Student: The target is the CATRA-Associated Small Protein domain-containing protein from Streptomycetaceae.

Target sequence: MRRRAVNRLRALDDWLLSAEGWARVEEVLGELNEAVAAGSNDAIDKSLAGLQAMESANRARTLPGARKTPIPADRREQRNVLVGRLTLDLNGPDGPRDQRGTHPATD

Starting antibody Fv, numbered sequentially along each chain: VH: QITLKESGPTLVKPTQTLTLTCSFSGFSLSTKGARVGWIRQPPGKALEWLALILYNGLKSHTTSLKTRLTISKDTSKNQVVLTMTNMDPVDTATYYCARLSPILALPSPAIDIWGQGTTVTVSS VL: ELVLTQPPSVSAAPGQKVTISCSGSSSDLEYLSVSWYQQLPGTAPKLLIYDNNKRPSGIPDRFSGSKSGTSATLGITGLQTGDEADYYCGTWDVADFAYVFGGGTELTVL

Predicted structure:
Amino acid sequence: MRRRAVNRLRALDDWLLSAEGWARVEEVLGELNEAVAAGSNDAIDKSLAGLQAMESANRARTLPGARKTPIPADRREQRNVLVGRLTLDLNGPDGPRDQRGTHPATD
Amino acid sequence: QITLKESGPTLVKPTQTLTLTCSFSGFSLSTKGARVGWIRQPPGKALEWLALILYNGLKSHTTSLKTRLTISKDTSKNQVVLTMTNMDPVDTATYYCARLSPILALPSPAIDIWGQGTTVTVSS
Amino acid sequence: ELVLTQPPSVSAAPGQKVTISCSGSSSDLEYLSVSWYQQLPGTAPKLLIYDNNKRPSGIPDRFSGSKSGTSATLGITGLQTGDEADYYCGTWDVADFAYVFGGGTELTVL
Repeated sequence: MRRRAVNRLRALDDWLLSAEGWARVEEVLGELNEAVAAGSNDAIDKSLAGLQAMESANRARTLPGARKTPIPADRREQRNVLVGRLTLDLNGPDGPRDQRGTHPATD
Repeated sequence: QITLKESGPTLVKPTQTLTLTCSFSGFSLSTKGARVGWIRQPPGKALEWLALILYNGLKSHTTSLKTRLTISKDTSKNQVVLTMTNMDPVDTATYYCARLSPILALPSPAIDIWGQGTTVTVSS
Repeated sequence: ELVLTQPPSVSAAPGQKVTISCSGSSSDLEYLSVSWYQQLPGTAPKLLIYDNNKRPSGIPDRFSGSKSGTSATLGITGLQTGDEADYYCGTWDVADFAYVFGGGTELTVL
């Protein structure tokens, strides 16, 4: 659960979106942050499902006309805070799964 | 008690611009995750989503009407305003203000509060 | 763009069970939560089911929901004449950043 969330959050490094697209990602990351703070596994799962839907749509939209950028620095920091919180929780009952050549962010 | 109430003209002429105001109480658009928008229903027809605005100013509009719709908010007045240009008789409908549920109802953004609706007739 | 398809009408006798289907046009619905709305004649819709199968306070347990793959279902047991209404499924499509309604289903209680 927590490891899958970290992997999805790190995948944002591969996304190219417009400024409005990144604002939509900010909203989803804000929802995920609140789900993590509440300790609700159900809410975390559904927020991750939202990210998965956005990833699928992003892959299906190859060559759009809008100006796109990699993840902006402020959104990367928002993502990194979430990764840090999820990594801290890895000591709980939902401990880390096998990590295949990738390390979580340490911040 | 959470309430939403629509206000605006009930009769407009073709080509005129419609402006509808949603006044709400029991929550604030300054609250993170607050989302308010508009849905319409022509007589005897299905619900149609029109537009949405979030606490942070992010907006959504139905694609088919995007060029005709403007949505804005006044957080201090607890109001959301919809403007729709170039009205036509096919736009005759009941217009509902609606709230998409806040983040703490995750993961289920659902329309949990509906206004009573206001019927707008477009006729010469 | 995601489209939700419902049958235009269903009917059953009082005391019976009905189901109303809601089919998504794309696999994105597998990741999204479905809600159901009841619209009694002459009234605004109200939330009946959220997050596929959860009931808000005040909705009796004879209303139920489920989702499997790209299809969602509303179930109503112990059907009453007061259940005659239009029923809509809906979802927040986060990928397109838009709300989507189904076409609605008219329930008749005979």

Tutor: Every structure and binding change here is a computational prediction, unconfirmed by measurement.

Student: Is the design with heavy-chain arginine 35 to asparagine and leucine 58 to lysine worse at binding than the start?

Tutor: Yes, it is predicted to be far worse. Arg35 forms a salt bridge with target Glu31, and Leu58 rests against target Ala23 and Arg24. Asparagine removes a complementary charge, while lysine may be repelled by Arg24. Either could be responsible, and the variant has no reliable pose to inspect. The start remains the incumbent, our best design so far.

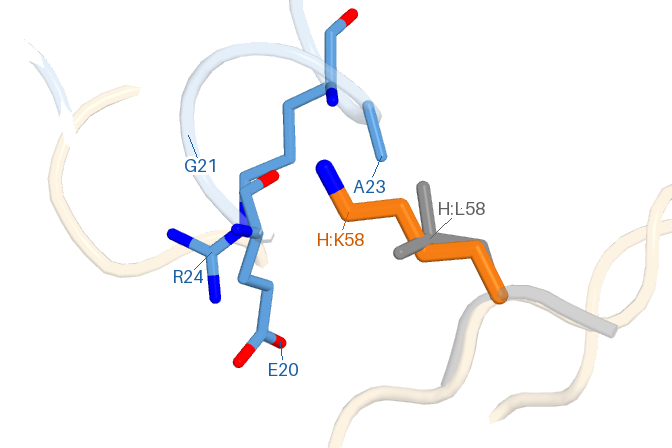
Heavy-chain leucine 58 to lysine, overlaid on the earlier pose near target Ala23 and Arg24, with the old side chain gray, the new orange and the target blue. Throughout, dashed lines are the polar contacts of just the one model drawn; a bond that most other predictions lack is treated as absent in the text.

Student: Does light-chain alanine 95 to phenylalanine hurt binding?

Tutor: Yes, predicted binding suffers greatly. This CDR-L3 alanine grazes target Arg24, Ala53, Met54, Ala57 and Arg61. A phenyl ring probably overfills that space, although the variant cannot be placed with confidence.

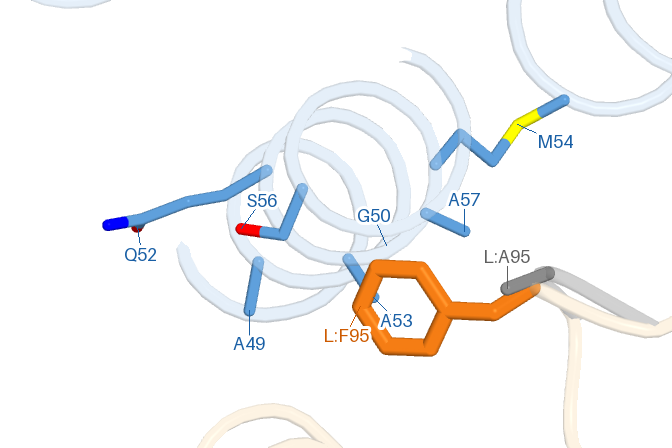
Light-chain alanine 95 to phenylalanine, overlaid on the earlier pose near target Ala53, Met54 and Ala57.

Student: Would heavy-chain leucine 58 to methionine with leucine 106 to arginine hurt how the antibody sticks?

Tutor: Yes, it is predicted to hurt badly, leaving no dependable pose. Methionine puts a more flexible chain against target Ala23 and Arg24. Arginine adds length and charge in CDR-H3, where Leu106 only brushes target Ala43. Their effects cannot be separated.

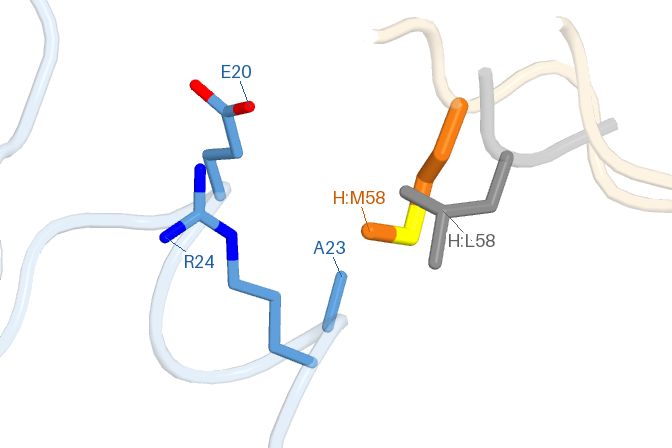
Heavy-chain leucine 58 to methionine, beside target Glu20, Ala23 and Arg24.

Student: Does heavy-chain proline 107 to threonine make a better or a worse binder?

Tutor: Neither; predicted binding stays comparable. Proline lies against target Lys46, whereas threonine hydrogen-bonds to that residue's backbone. Heavy-chain Tyr55 also gains a hydrogen bond to target Glu27. The new bonds may merely offset the loss of proline's packing and rigidity. The incumbent stays.

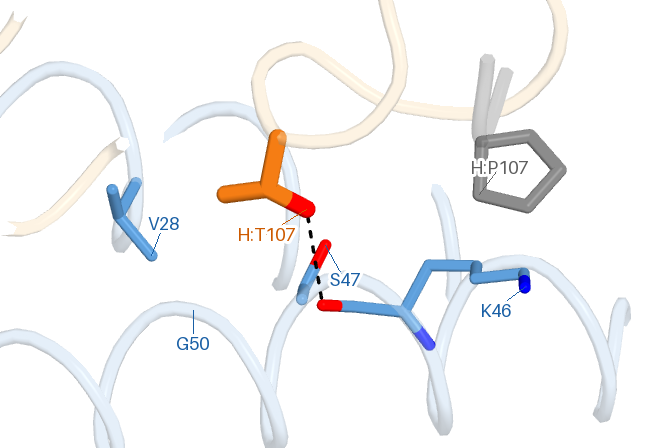
Heavy-chain proline 107 to threonine near target Lys46 and Ser47, with the old binder overlaid on the new pose.

Student: What do you expect heavy-chain leucine 54 to glycine to do to binding strength, if anything?

Tutor: Probably strengthen it, so this design becomes the incumbent. Leu54, in CDR-H2, presses against target Glu27, which glycine hardly reaches. Neighbouring heavy-chain Tyr55 now packs against Glu27 and hydrogen-bonds to its backbone. Heavy-chain Ile103 gains contact with target Ala43, while heavy-chain Pro107 leaves target Lys46. Removing the leucine may give Tyr55 room to settle against the helix.

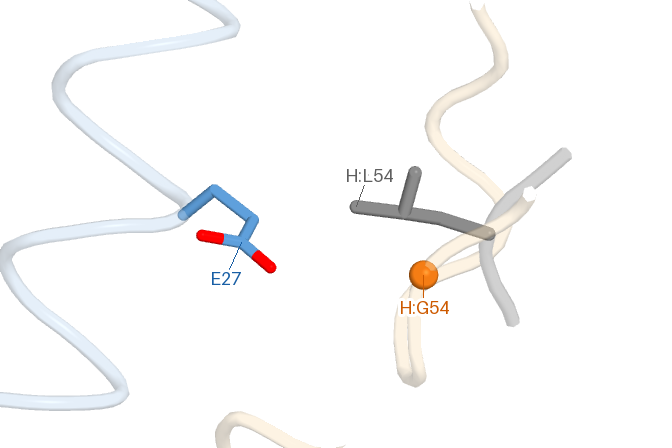
Heavy-chain leucine 54 to glycine, beside target Glu27.

Student: Following heavy-chain isoleucine 103 to tyrosine and proline 107 to serine, how does the design compare with the incumbent?

Tutor: It is predicted to bind worse. Ile103 nestles against target Glu31, Ala43 and Lys46, but tyrosine finds no lasting contact. Position 107 trades packing on target Asp42 for glancing contact with Val28, Glu31 and Gly50. The pose shifts, and heavy-chain Arg35 loses its salt bridges to target Glu27 and Glu31, though light-chain Asp96 gains a backbone hydrogen bond with target Arg24. The ring may be too bulky, but serine could also contribute.

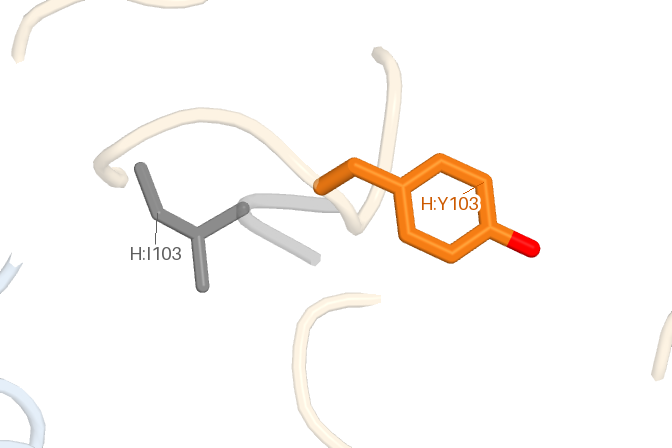
Heavy-chain isoleucine 103 to tyrosine, with the old binder overlaid on the new pose.

Student: Is the light-chain aspartate 51 to serine design worse at binding than the incumbent?

Tutor: Yes, far worse in the prediction, with no trustworthy pose. Asp51, in CDR-L2, forms a salt bridge with target Lys46. Neutral serine cannot replace that pairing, which suggests the negative charge matters here.

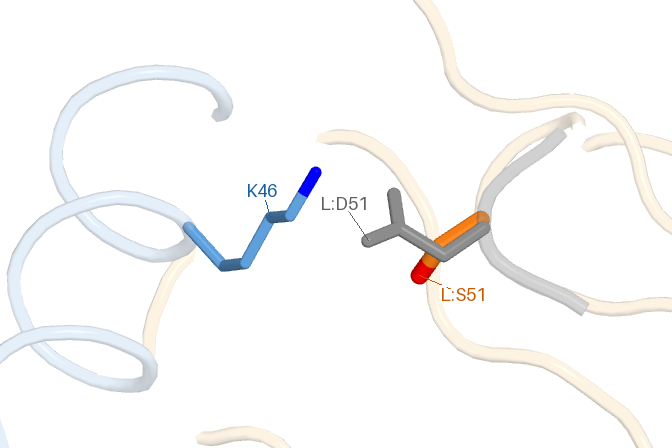
Light-chain aspartate 51 to serine, overlaid on the earlier pose beside target Lys46.

Student: Does heavy-chain leucine 58 to aspartate hurt binding?

Tutor: Yes, computed binding falls sharply. In the incumbent, Leu58 covers target Ala23, Arg24 and Glu27. The variant's placement is uncertain, but aspartate offers less nonpolar surface and brings a negative charge near Glu27, plausibly outweighing any attraction to Arg24.

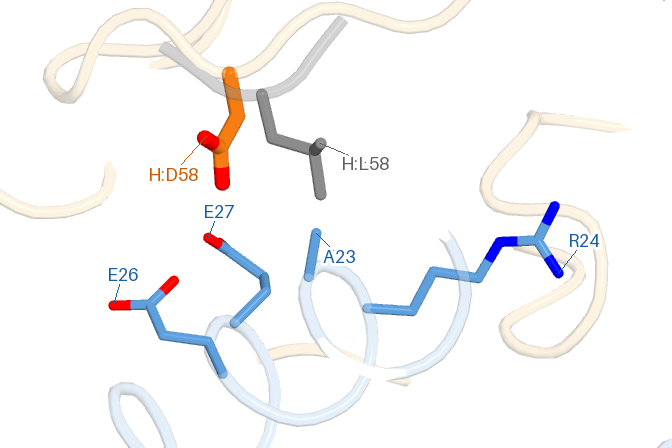
Heavy-chain leucine 58 to aspartate, near target Ala23, Arg24, Glu26 and Glu27.

Student: Would heavy-chain proline 107 to glycine hurt how the antibody sticks?

Tutor: Yes, it is expected to hurt severely. Proline sits against target Asp42, and with glycine no convincing pose emerges. Since threonine is tolerated in the starting design, the ring itself seems dispensable. Having no side chain at all may leave CDR-H3 too floppy.

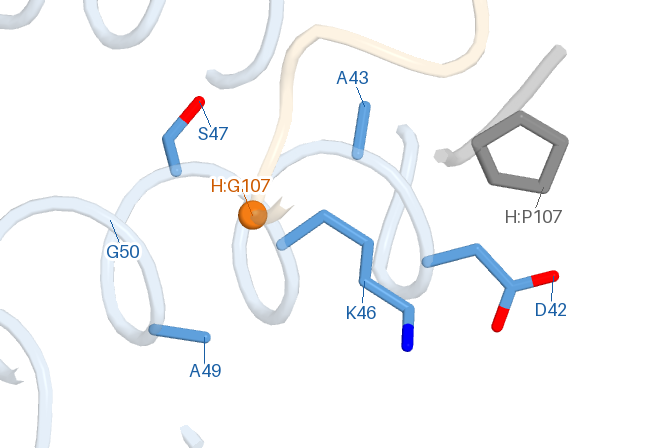
Heavy-chain proline 107 to glycine, overlaid on the earlier pose near target Asp42 and Lys46.

Student: Does heavy-chain leucine 104 to tyrosine with light-chain serine 33 to aspartate make a better or a worse binder?

Tutor: A much worse binder, by prediction. Leu104 leans on target Ala38, and Ser33 just reaches target Lys46. Tyrosine might crowd the helix, or aspartate might be costly to bury despite the nearby lysine. Without a credible new pose, the contacts cannot settle it.

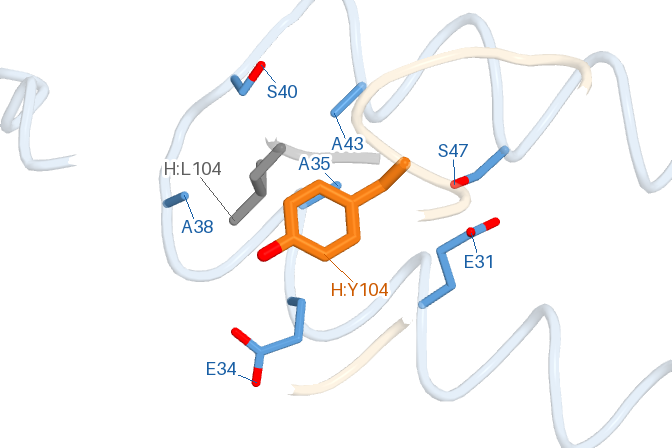
Heavy-chain leucine 104 to tyrosine, overlaid on the earlier pose near target Glu34, Ala38 and Ala43.

Student: What do you expect heavy-chain proline 109 to glutamine with light-chain aspartate 28 to isoleucine to do to binding?

Tutor: The prediction is that they strengthen it, and both are carried forward. Light-chain position 28 gives up a salt bridge with target Arg61 to pack against target Ala53 and Ala57, a nonpolar patch suited to isoleucine. Heavy-chain position 109 has no stable target contact either way, but could influence the loop's shape, so neither mutation gets sole credit.

Elsewhere in the heavy chain, Lys32 gains a salt bridge to target Glu34 and Asn56 a hydrogen bond to target Glu27. Meanwhile, heavy-chain Arg35 loses its bridge to target Glu31, and heavy-chain Tyr55 its bond to the target backbone.

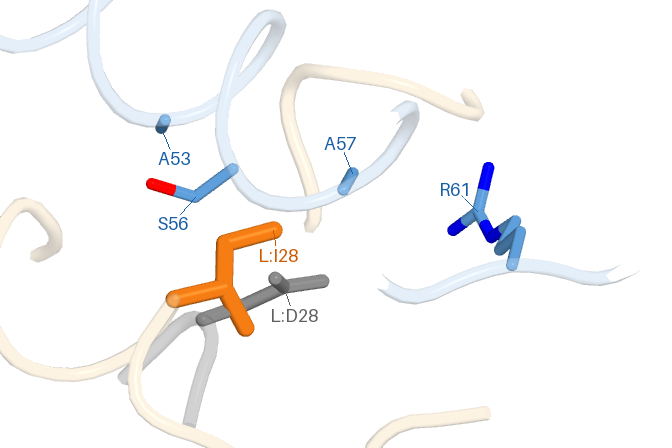
Light-chain aspartate 28 to isoleucine, beside target Ala53, Ala57 and Arg61.

Student: Following heavy-chain leucine 58 to aspartate on this new incumbent, how does binding compare?

Tutor: It is predicted to be worse, though the drop is smaller than before. Leucine now only skims target Ala23, Arg24 and Glu27, and aspartate holds no steady contact. Losing in both backgrounds suggests that an acid suits this spot poorly.

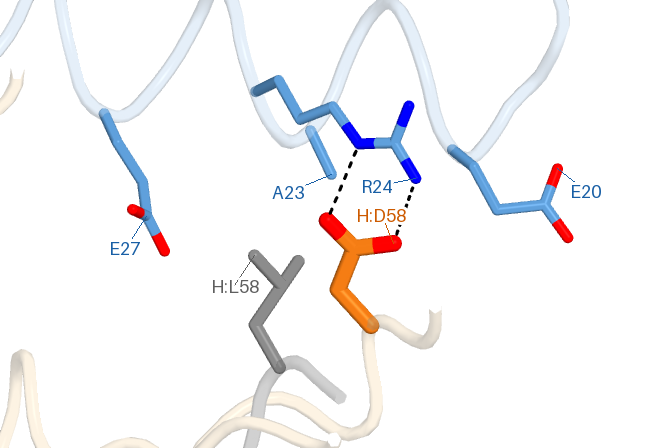
Heavy-chain leucine 58 to aspartate, near target Glu20, Ala23, Arg24 and Glu27.

Student: Is the design with heavy-chain leucine 106 to isoleucine and light-chain leucine 32 to tyrosine worse than the incumbent?

Tutor: Yes, its modelled binding is worse. The direct contacts do not explain why: position 106 keeps its contacts with target Glu27, Val28 and Glu31, and position 32 still meets target Ala53. The cost may be indirect. Heavy-chain Ala105 and Pro107 lose their packing on target Lys46 and Gly50, and light-chain Lys54 nears the like-charged Lys46, although light-chain Tyr31 gains a hydrogen bond to target Gln52.

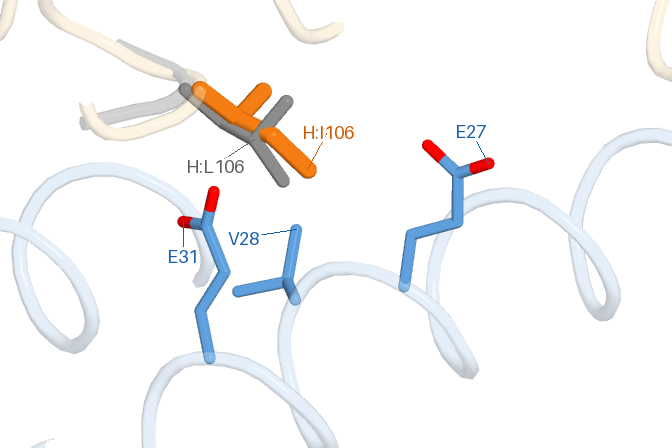
Heavy-chain leucine 106 to isoleucine, beside target Glu27, Val28 and Glu31.

Student: Does light-chain phenylalanine 97 to tyrosine hurt binding?

Tutor: No, it is predicted to help, and the mutation is kept. The ring still lies against target Arg24 and Glu27, and tyrosine adds a hydrogen bond to Glu27. Heavy-chain Arg35 regains its bridge to target Glu31, while heavy-chain Leu106 loses packing on target Glu27 and Val28. The likely benefit is a hydroxyl that pairs with the acid while preserving the aromatic fit.

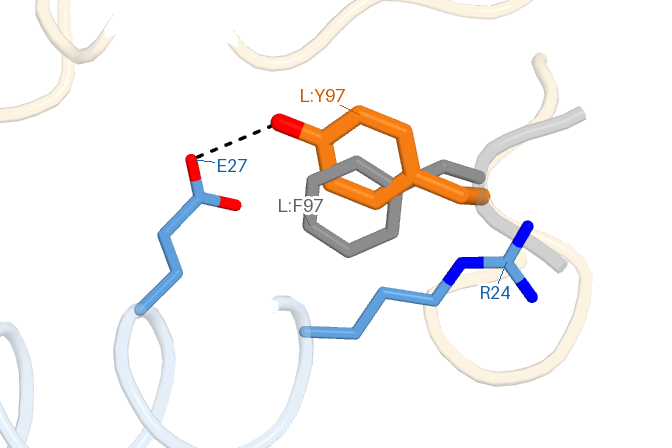
Light-chain phenylalanine 97 to tyrosine, beside target Arg24 and Glu27.

Student: Which design is best overall?

Tutor: The one combining heavy-chain leucine 54 to glycine and proline 109 to glutamine with light-chain aspartate 28 to isoleucine and phenylalanine 97 to tyrosine. It is predicted to bind far better than the start, with moderate confidence in its interface.

Final sequence: VH: QITLKESGPTLVKPTQTLTLTCSFSGFSLSTKGARVGWIRQPPGKALEWLALIGYNGLKSHTTSLKTRLTISKDTSKNQVVLTMTNMDPVDTATYYCARLSPILALPSQAIDIWGQGTTVTVSS VL: ELVLTQPPSVSAAPGQKVTISCSGSSSILEYLSVSWYQQLPGTAPKLLIYDNNKRPSGIPDRFSGSKSGTSATLGITGLQTGDEADYYCGTWDVADYAYVFGGGTELTVL

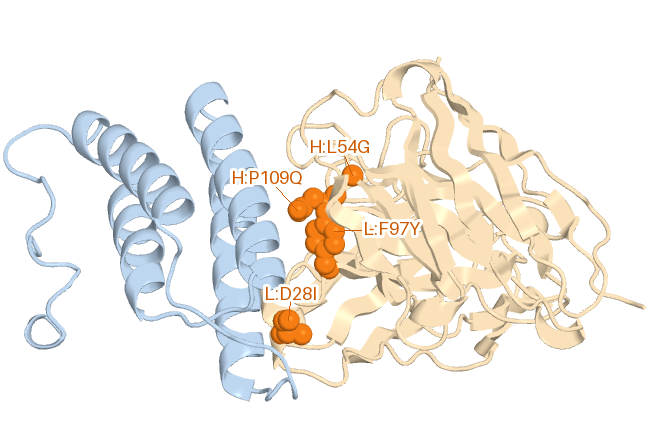
The whole final complex, with the target pale blue, the binder pale orange and the side chains that differ from the start as orange spheres.

Student: What does this target want from a binder?

Tutor: The predictions favor positive charges and hydrogen-bond donors along the target's acidic stretch of Glu27, Glu31 and Glu34, supplied by heavy-chain Lys32, Arg35 and Asn56 and light-chain Tyr97. They favor acids opposite its basic residues: light-chain Asp51 for target Lys46, and light-chain Asp96 for target Arg61.

Nonpolar side chains carry much of the rest. Heavy-chain Leu58 meets target Ala23, heavy-chain Ile103 and Leu104 sit around target Ala43, and light-chain Ile28, Tyr31 and Val94 cover the target helix from Ala49 to Met54. Small residues are preferred at heavy-chain 54 and light-chain 95.

The clearest things to avoid are a bulky ring at light-chain 95, loss of the acid at light-chain 51, aspartate at heavy-chain 58 and glycine at heavy-chain 107. Tyrosine at heavy-chain 103 or 104 also looks unfavorable, though that prediction rests only on paired mutations.